Fitting a minibinder to the helices of FliS

How do you cover a surface that is partly oily and partly polar? The helical site on FliS, a flagellar protein from Actinomycetes, mixes aliphatic and aromatic side chains with charges and hydrogen-bonding groups. A binder must shield the nonpolar parts from water without crowding them or burying a charge that has no partner. Every structure and outcome here comes from computation, with nothing measured at the bench.

Target sequence: MSADPRARYLHQRVMTATPGQRVVMLYDRLALDLTRADDALADTVSDVYSAGQHVDHAMQIVAELAGSLRHERGGPADNLASIYYYLLGELTAVRGGATARLAGARDIVGTLRDAWSTAVTSTMAPAAAGAWVG

Starting binder sequence: SIEERKKELIRILRKNLRKIEGISEEEVEEVVKEAEKLLEKEDDPLIIEIIVTIAIAVHKILQKLKQR

Predicted complex (target, then binder):
């Protein structure tokens, strides 16, 4: 929370980084990390180090997303957490040399990214005119 | 209204779940029941969209993983 009284009004303008939009940003970066890892692996064996760095960053993002669910309760949150655990296992295997698993991980990330982006987009256009969202 | 949107989101959820390869009607209704429970207490327009849209994506992914 901001100590500046005008910050409440500015928070509405900075609300482009709402919790939902922040999640979309994390998914965008996650997808980018995995694309960069795939590109690095396609070049040469010497790019395995670069791919590993991208996968490491992707794993940090997945862990952050999973952490945001720690206090969530219910079937959808449990299922999503299971998918995050699965992703971490697949990315760990990619780091260990099982690079064929990267494609499946990218597919899962893309599906989730599209879903989060769709949900956020569904609410943004009506909210552009203020608080009314009918 | 938000309550009308919730009803529409449940119809969307059910329709999209039925399109998932390998999902049974029993599984569809279990997911719908869970979503209705979560939606009942929710009044944030973004959150209700997230509940349904993520449930569809999650179950698409989970069904693919079962088939492997």
């Amino acid at each position: 929370m901001s100590a500046d009284p005008r910050a409440r009004y500015l928070h509405q303008r900075v609300m482009t980084a709402t919790p939902g939009q922040r999640v979309v940003m994390l998914y965008d970066r996650l997808a980018l990390d995995l694309t960069r890892a795939d590109d690095a692996l396609a070049d040469t064996v010497s790019d395995v180090y670069s791919a590993g760095q991208h996968v490491d960053h992707a794993m940090q993002i997945v862990a952050e997303l999973a952490g945001s669910l720690r206090h969530e309760r219910g079937g959808p949150a449990d299922n999503l957490a299971s998918i995050y655990y699965y992703l971490l296992g697949e990315l760990t295997a990619v780091r260990g040399g099982a690079t064929a698993r990267l494609a499946g991980a990218r597919d899962i990330v893309g599906t989730l990214r599209d879903a989060w982006s769709t949900a956020v987009t569904s609410t943004m256009a009506p909210a552009a005119a203020g608080a009314w969202v009918g | 209204s938000i309550e009308e949107r919730k009803k529409e989101l449940i119809r969307i959820l059910r329709k999209n779940l039925r399109k998932i390869e390998g999902i049974s009607e029993e599984e569809v209704e279990e997911v719908v029941k869970e979503a209705e429970k979560l939606l009942e207490k929710e009044d944030d327009p973004l959150i209700i969209e997230i509940i349904v849209t993520i449930a569809i994506a999650v179950h698409k992914i989970l069904q693919k993983l079962k088939q492997r």

The 68-residue binder meets the site mainly through its third helix, which runs from target Thr123 at one end to target Tyr86 at the other. Each variant is made from, and compared with, the best design so far, called the template. Substitutions are always in the binder.

1. What happens on changing threonine 53 to aspartate, valine 58 to tyrosine and lysine 64 to valine? Prediction: binding is greatly reduced. In the template's third helix, Thr53 lies against target Ala115, Thr118 and Ala119, Val58 meets target Asn79, Leu80 and Ile83, and Lys64 forms a salt bridge with target Asp107. The variant cannot be placed reliably. A buried charge, an oversized ring or the loss of the ion pair could each be responsible.

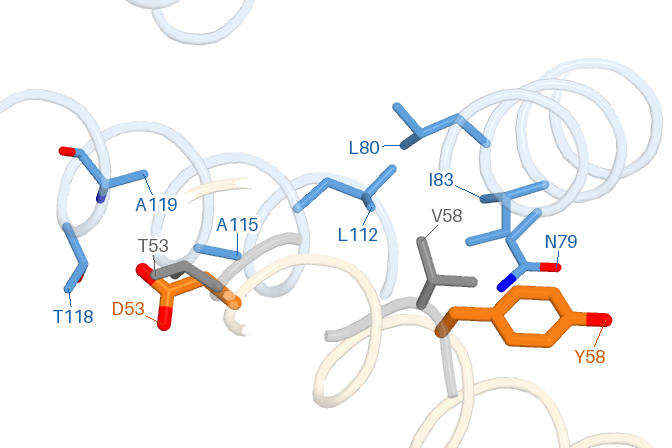
Valine 58 to tyrosine and threonine 53 to aspartate near target Leu80, Ile83 and Ala115, with old side chains gray, new ones orange and target residues blue. Here and below, any dashes link polar atoms that lie close in one sampled model; the text follows the consensus of the predictions, so the two can differ.

2. How does leucine 65 to tryptophan fare? Prediction: the variant binds far worse. Leu65, late in the third helix, rests against target Tyr86. An indole could in principle stack on that ring, but no dependable bound arrangement emerges, so excess bulk is only a guess at the cause.

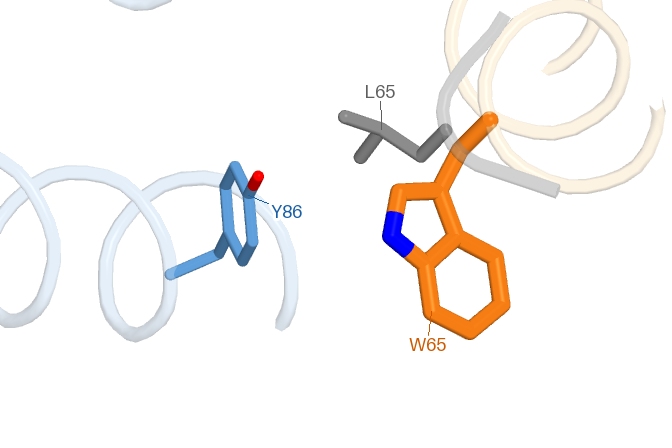
Leucine 65 to tryptophan beside target Tyr86.

3. What follows from isoleucine 47 to glutamate, isoleucine 50 to threonine and glutamine 63 to glycine? Prediction: binding is improved. Within the third helix, positions 47 and 63 have no stable target contact before or after, while Thr50 touches target Trp116 as isoleucine did. Binder Thr53 gains a hydrogen bond to the backbone of target Ala115. The smaller residue at 50 may let the helix settle, but no substitution can be credited alone. All three enter the template.

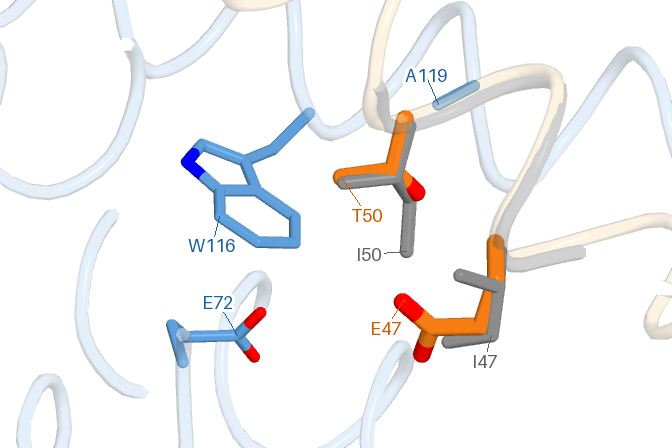
Isoleucine 50 to threonine and isoleucine 47 to glutamate, with target Glu72, Trp116 and Ala119.

4. What about glutamate 34 to glutamine, alanine 57 to valine and leucine 65 to isoleucine? Prediction: together they weaken binding sharply. In the second helix, Gln34 loses the glutamate's contacts with target Gly75 and Pro76, including a hydrogen bond to the Gly75 backbone. Ala57 only grazed target Thr111, Leu112 and Ala115, whereas Val57 presses on Ala115 and Trp116. Ile65 leaves target Tyr86. The binder shifts, perhaps wedged by the valine, and its Leu46 and Glu49 lose contacts too.

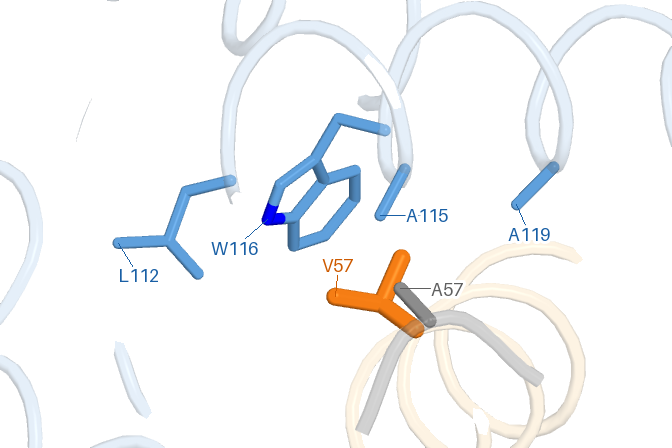
Alanine 57 to valine near target Leu112, Ala115 and Trp116, with the old binder overlaid on the new pose.

5. How does leucine 65 to tryptophan fare in the current template? Prediction: binding is much reduced. This time the ring can be placed, keeping leucine's contact with target Tyr86 and reaching target Ile83, while binder Leu62 loses Ile83. The indole seems to displace its neighbor, so the extra reach may come at the cost of fit.

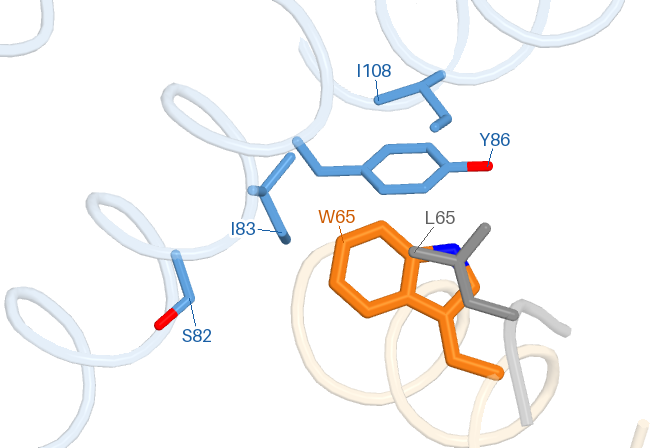
Leucine 65 to tryptophan among target Ser82, Ile83, Tyr86 and Ile108.

6. What does leucine 38 to valine do? Prediction: it weakens binding. Leu38 extends from the second helix to target Pro76, and the shorter valine only brushes Gly75 and Pro76. Binder Thr53 gains contact with target Ala115, but Leu46 loses target Val120, and Glu49 loses target Ala119 and Ser122. The cost may lie in this loosening of the third helix.

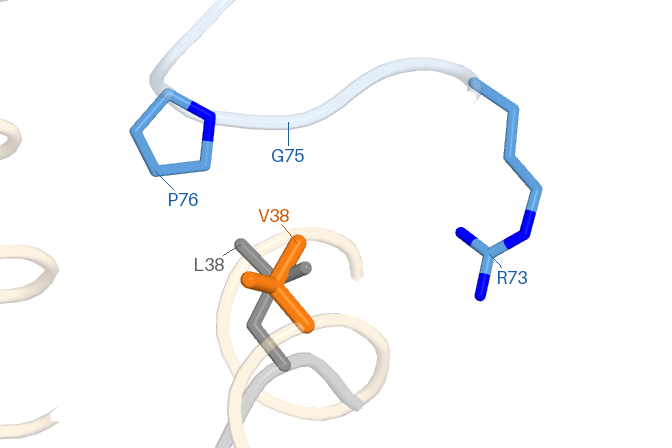
Leucine 38 to valine near target Arg73, Gly75 and Pro76.

7. And isoleucine 23 to methionine? Prediction: the variant binds better. Neither side chain at this loop position has a lasting target contact, although binder Thr53 now nestles against target Ala115. The contacts do not really explain the gain, which may arise within the binder's own fold. Met23 joins the template.

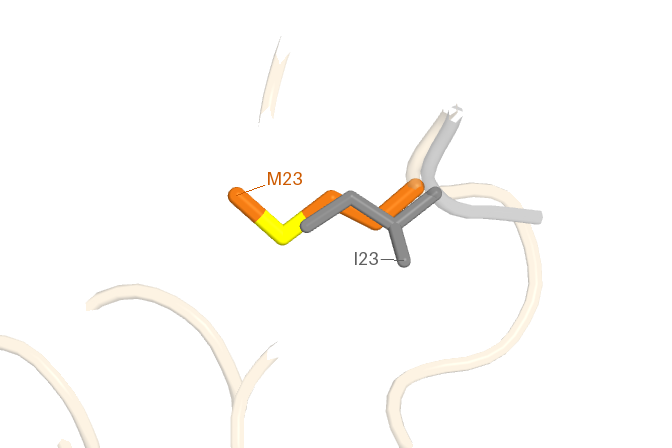
Isoleucine 23 to methionine, with the old binder overlaid on the new pose and no target residue close enough to draw.

8. What comes of threonine 53 to tyrosine? Prediction: the substitution strengthens binding. Thr53 touched target Ala115 and Ala119 and hydrogen-bonded to the Ala115 backbone. Tyrosine gives up that bond but covers both alanines and Thr118, whose small side chains plausibly leave room for a flat ring. The binder also shifts, bringing its Ile2, Arg5 and Pro45 against target Trp132. Tyr53 is carried forward.

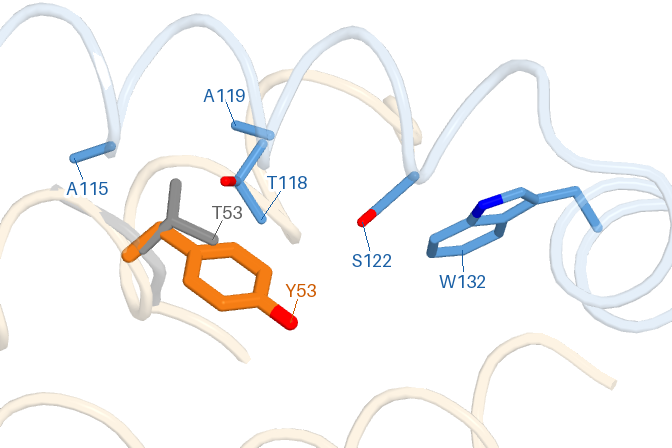
Threonine 53 to tyrosine, with target Ala115, Thr118, Ala119 and Trp132.

9. What is the effect of arginine 5 to tyrosine, valine 58 to glutamate and isoleucine 61 to valine? Prediction: the combination is strongly unfavorable. In the first helix, Tyr5 keeps target Trp132 but loses Ala131, and binder Ile48 and Glu49 leave Trp132. Glu58 retains valine's neighbors, which puts a carboxylate beside the nonpolar target Leu80 and Ile83. Val61 keeps target Ile83, Ile108 and Thr111 but falls short of Leu112. A buried charge and a cavity are both plausible costs.

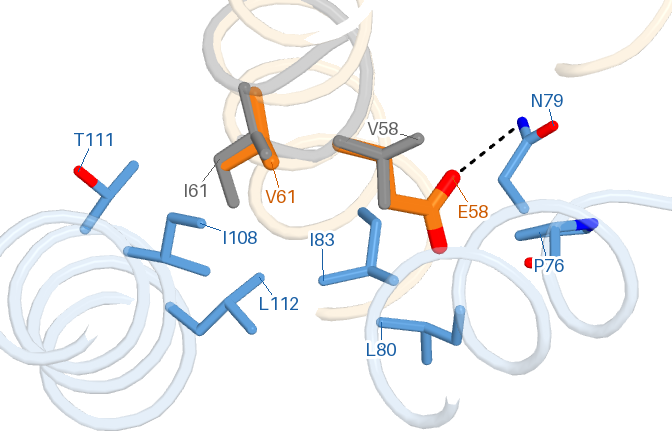
Valine 58 to glutamate and isoleucine 61 to valine, with target Leu80, Ile83, Ile108 and Leu112.

10. What happens with leucine 62 to arginine? Prediction: binding is about unchanged. Leu62 lies against target Asn79 and Ile83. Arginine replaces those contacts with a hydrogen bond to Asn79, and binder Ala57 loses target Thr111. The polar gain may offset the lost packing, as might be expected at the rim of an interface. The template keeps leucine.

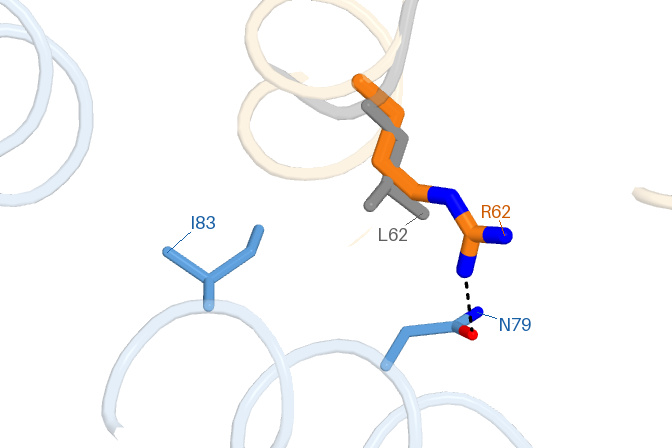
Leucine 62 to arginine beside target Asn79 and Ile83.

11. What about glutamate 34 to arginine, tyrosine 53 to valine and valine 58 to alanine? Prediction: the variant binds far worse. Arg34 loses what was by now a faint contact with target Gly75 and Pro76. Val53 meets the same target residues as tyrosine, with less surface to offer. Ala58 leaves target Leu80 and only skims Asn79 and Ile83. Binder Ile54 picks up Leu80, while Ile2, Arg5 and Pro45 leave target Trp132. Shrinking two interface side chains probably leaves gaps, though their effects cannot be separated.

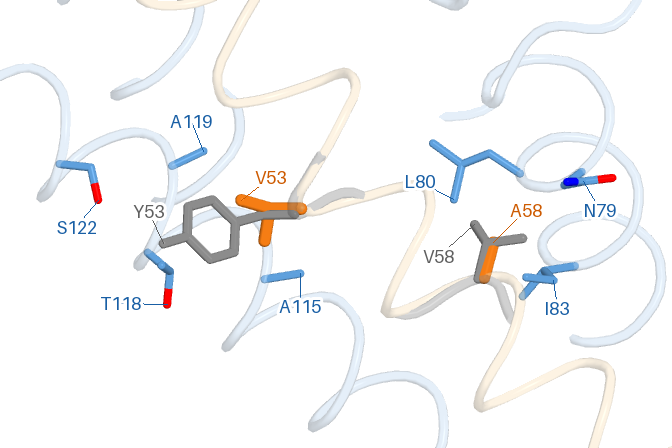
Tyrosine 53 to valine and valine 58 to alanine, with target Asn79, Ile83, Ala115 and Ala119.

12. How do threonine 50 to tyrosine, isoleucine 54 to tyrosine and arginine 68 to asparagine fare? Prediction: binding is greatly reduced. Tyr50 keeps target Trp116 and spreads to Gly20, Ala119 and Val120. One helical turn away, Tyr54 also keeps Trp116 but loses Ala115. At the binder's tail, Asn68 lacks arginine's hydrogen bond to target Tyr86. Binder Ile2 and Pro45 also leave target Trp132. Two new rings around Trp116 may overcrowd the site, and the missing bond could contribute.

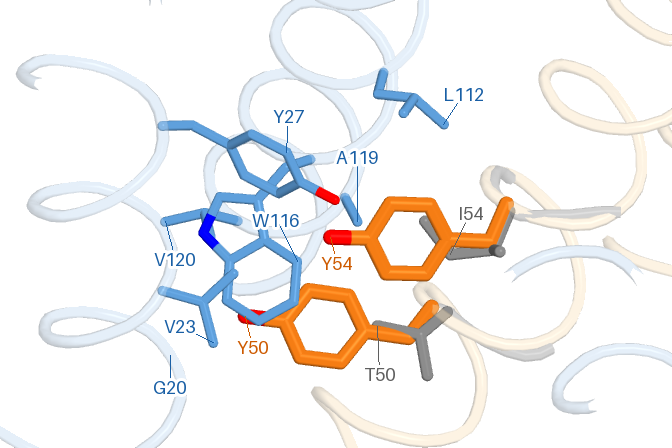
Threonine 50 to tyrosine and isoleucine 54 to tyrosine, with target Gly20, Trp116, Ala119 and Val120.

13. What does leucine 46 to glutamate do? Prediction: binding stays much the same. Leu46, early in the third helix, covers target Ala119, Val120 and Thr123. Glutamate keeps only Thr123 of these but hydrogen-bonds to the backbone of target Gly20, which may compensate. Binder Pro45, Ile48 and Glu49 lose target Trp132 at no evident net cost. Leucine stays in the template.

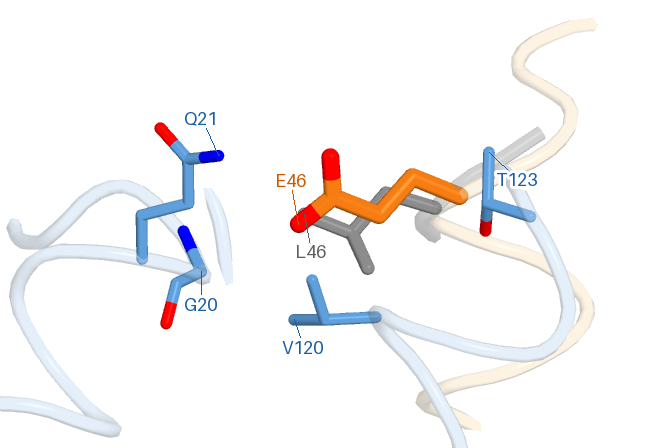
Leucine 46 to glutamate near target Gly20, Val120 and Thr123, with the old binder overlaid on the new pose.

14. What follows from isoleucine 48 to alanine, glutamate 49 to leucine and arginine 68 to lysine? Prediction: the set is unfavorable. Ala48 no longer reaches target Trp132. Leu49 keeps the glutamate's contacts with target Ala119, Ser122 and Thr123 but also loses Trp132. Lys68 preserves the positive charge without the hydrogen bond to target Tyr86. Any of these losses could matter.

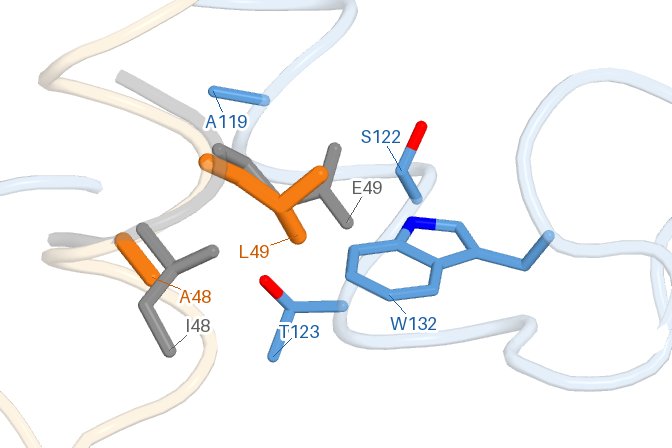
Glutamate 49 to leucine and isoleucine 48 to alanine, with target Ala119, Ser122, Thr123 and Trp132.

15. And leucine 38 to aspartate? Prediction: binding is essentially unchanged, and the template stands. Aspartate gives up target Pro76 and sits near the like charge of target Glu72, while binder Ile2, Arg5 and Pro45 leave target Trp132. The contacts do not explain why this is tolerated when valine was not, but they suggest that touching Pro76 is dispensable.

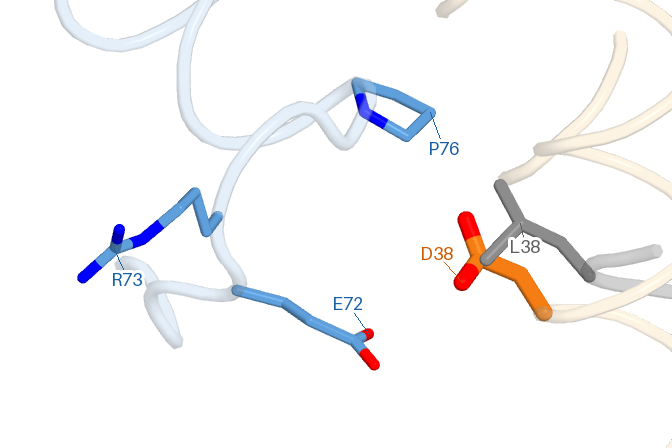
Leucine 38 to aspartate near target Glu72, Arg73 and Pro76.

16. What comes of isoleucine 61 to phenylalanine? Prediction: it weakens binding severely. Ile61 sits in a pocket formed by target Ile83, Ile108, Thr111 and Leu112. The ring keeps Ile83 and Ile108 but trades the others for Tyr86. Binder Ile54 gains target Leu80, while Ala57, Val58 and Leu62 each lose contact with part of the site. Phenylalanine is nonpolar too, so the likely problem is shape.

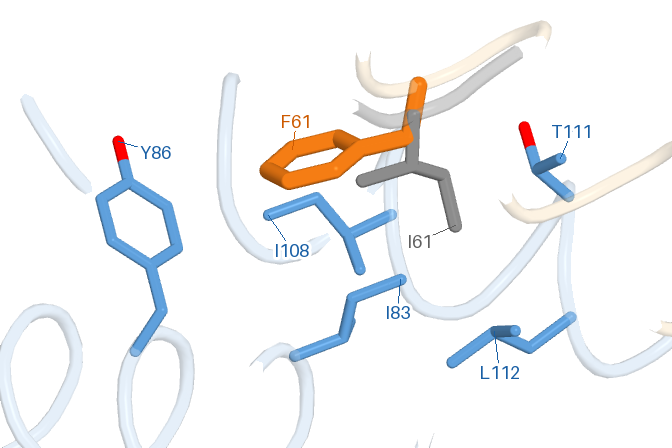
Isoleucine 61 to phenylalanine among target Ile83, Tyr86, Ile108, Thr111 and Leu112.

17. What is the effect of isoleucine 48 to valine? Prediction: binding is about the same. Valine is one carbon shorter, yet it still touches target Trp132. Either branched side chain appears adequate here, and the template retains isoleucine.

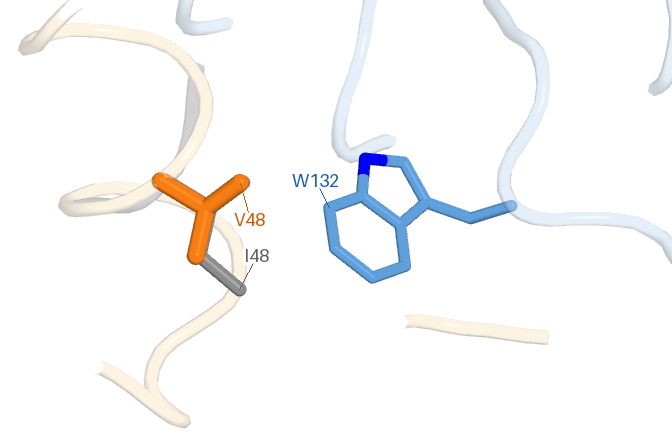
Isoleucine 48 to valine beside target Trp132.

18. How does isoleucine 61 to tryptophan fare? Prediction: the variant binds far worse. Like phenylalanine, the indole meets target Ile83, Tyr86 and Ile108 and abandons Thr111 and Leu112. Binder Ile54 again gains target Leu80, and Ile2, Arg5 and Pro45 leave target Trp132. Both rings seem unable to enter the space that isoleucine fills.

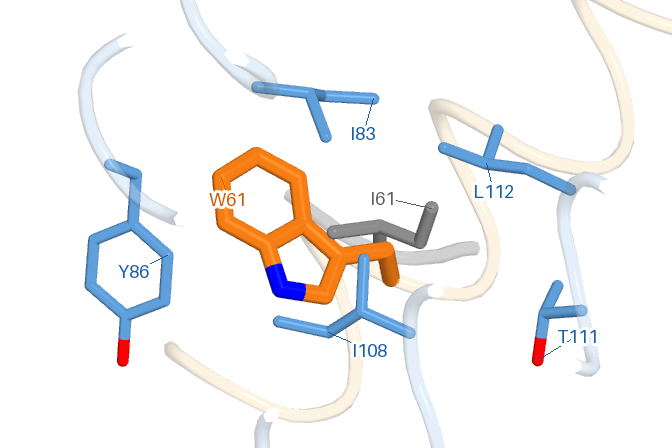
Isoleucine 61 to tryptophan among target Ile83, Tyr86, Ile108, Thr111 and Leu112.

19. What happens with serine 1 to tryptophan? Prediction: binding is reduced. Ser1, at the binder's amino terminus, lightly touches target Ala131. Tryptophan finds no stable partner, and binder Ile2, Arg5 and Pro45 lose target Trp132. The bulky ring may unsettle this end, but the same losses accompanied the neutral aspartate at 38, so they are an incomplete explanation.

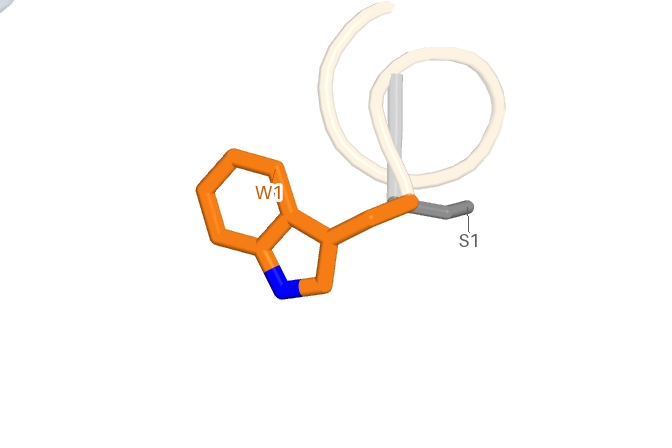
Serine 1 to tryptophan, with the old binder overlaid on the new pose and no target residue close enough to draw.

The best design is variant 8, which carries Met23, Glu47, Thr50, Tyr53 and Gly63. It is predicted to bind far better than the starting design, with a confidently modelled interface. In that model, binder Glu47 forms a salt bridge with target Arg73, a contact not seen when it was introduced.

Final binder sequence: SIEERKKELIRILRKNLRKIEGMSEEEVEEVVKEAEKLLEKEDDPLEIETIVYIAIAVHKILGKLKQR

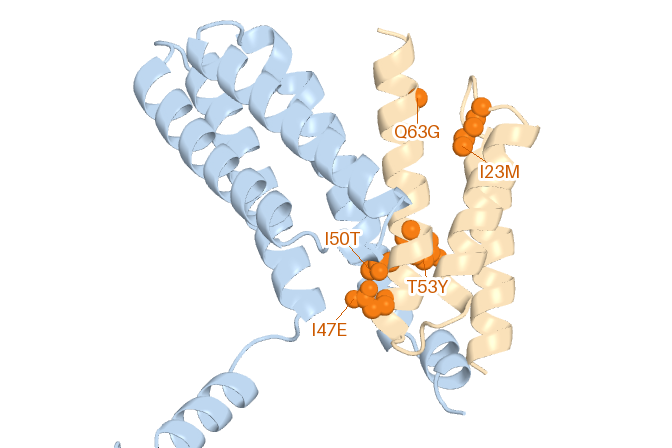
The whole final complex, with the target pale blue, the binder pale orange and the side chains that differ from the start as orange spheres.

What, then, does FliS want from a binder? The predictions favor a third helix whose side chains match the depth of the surface beneath them. Tyr53 suits the shallow patch of target Ala115, Thr118 and Ala119. Ile61 suits the pocket reaching to target Leu112, and Leu65 suits target Tyr86. Aromatic rings at 61 and tryptophan at 65 are best avoided.

Evidence from combined substitutions, which is less certain, favors compact Thr50 and Ile54 against target Trp116, a small Ala57, and nonpolar Val58 against target Leu80 and Ile83. It also supports keeping binder Lys64 paired with target Asp107 and binder Arg68 bonded to target Tyr86.

The margins are more forgiving. Charged side chains at binder positions 38, 46 and 62 leave predicted binding about unchanged, although valine at 38 and tryptophan at 1 are disfavored. Contacts with target Trp132 appear in the best design, but several can be lost without a predicted penalty. Away from the interface, the predictions favor methionine at 23, for reasons the contacts leave open.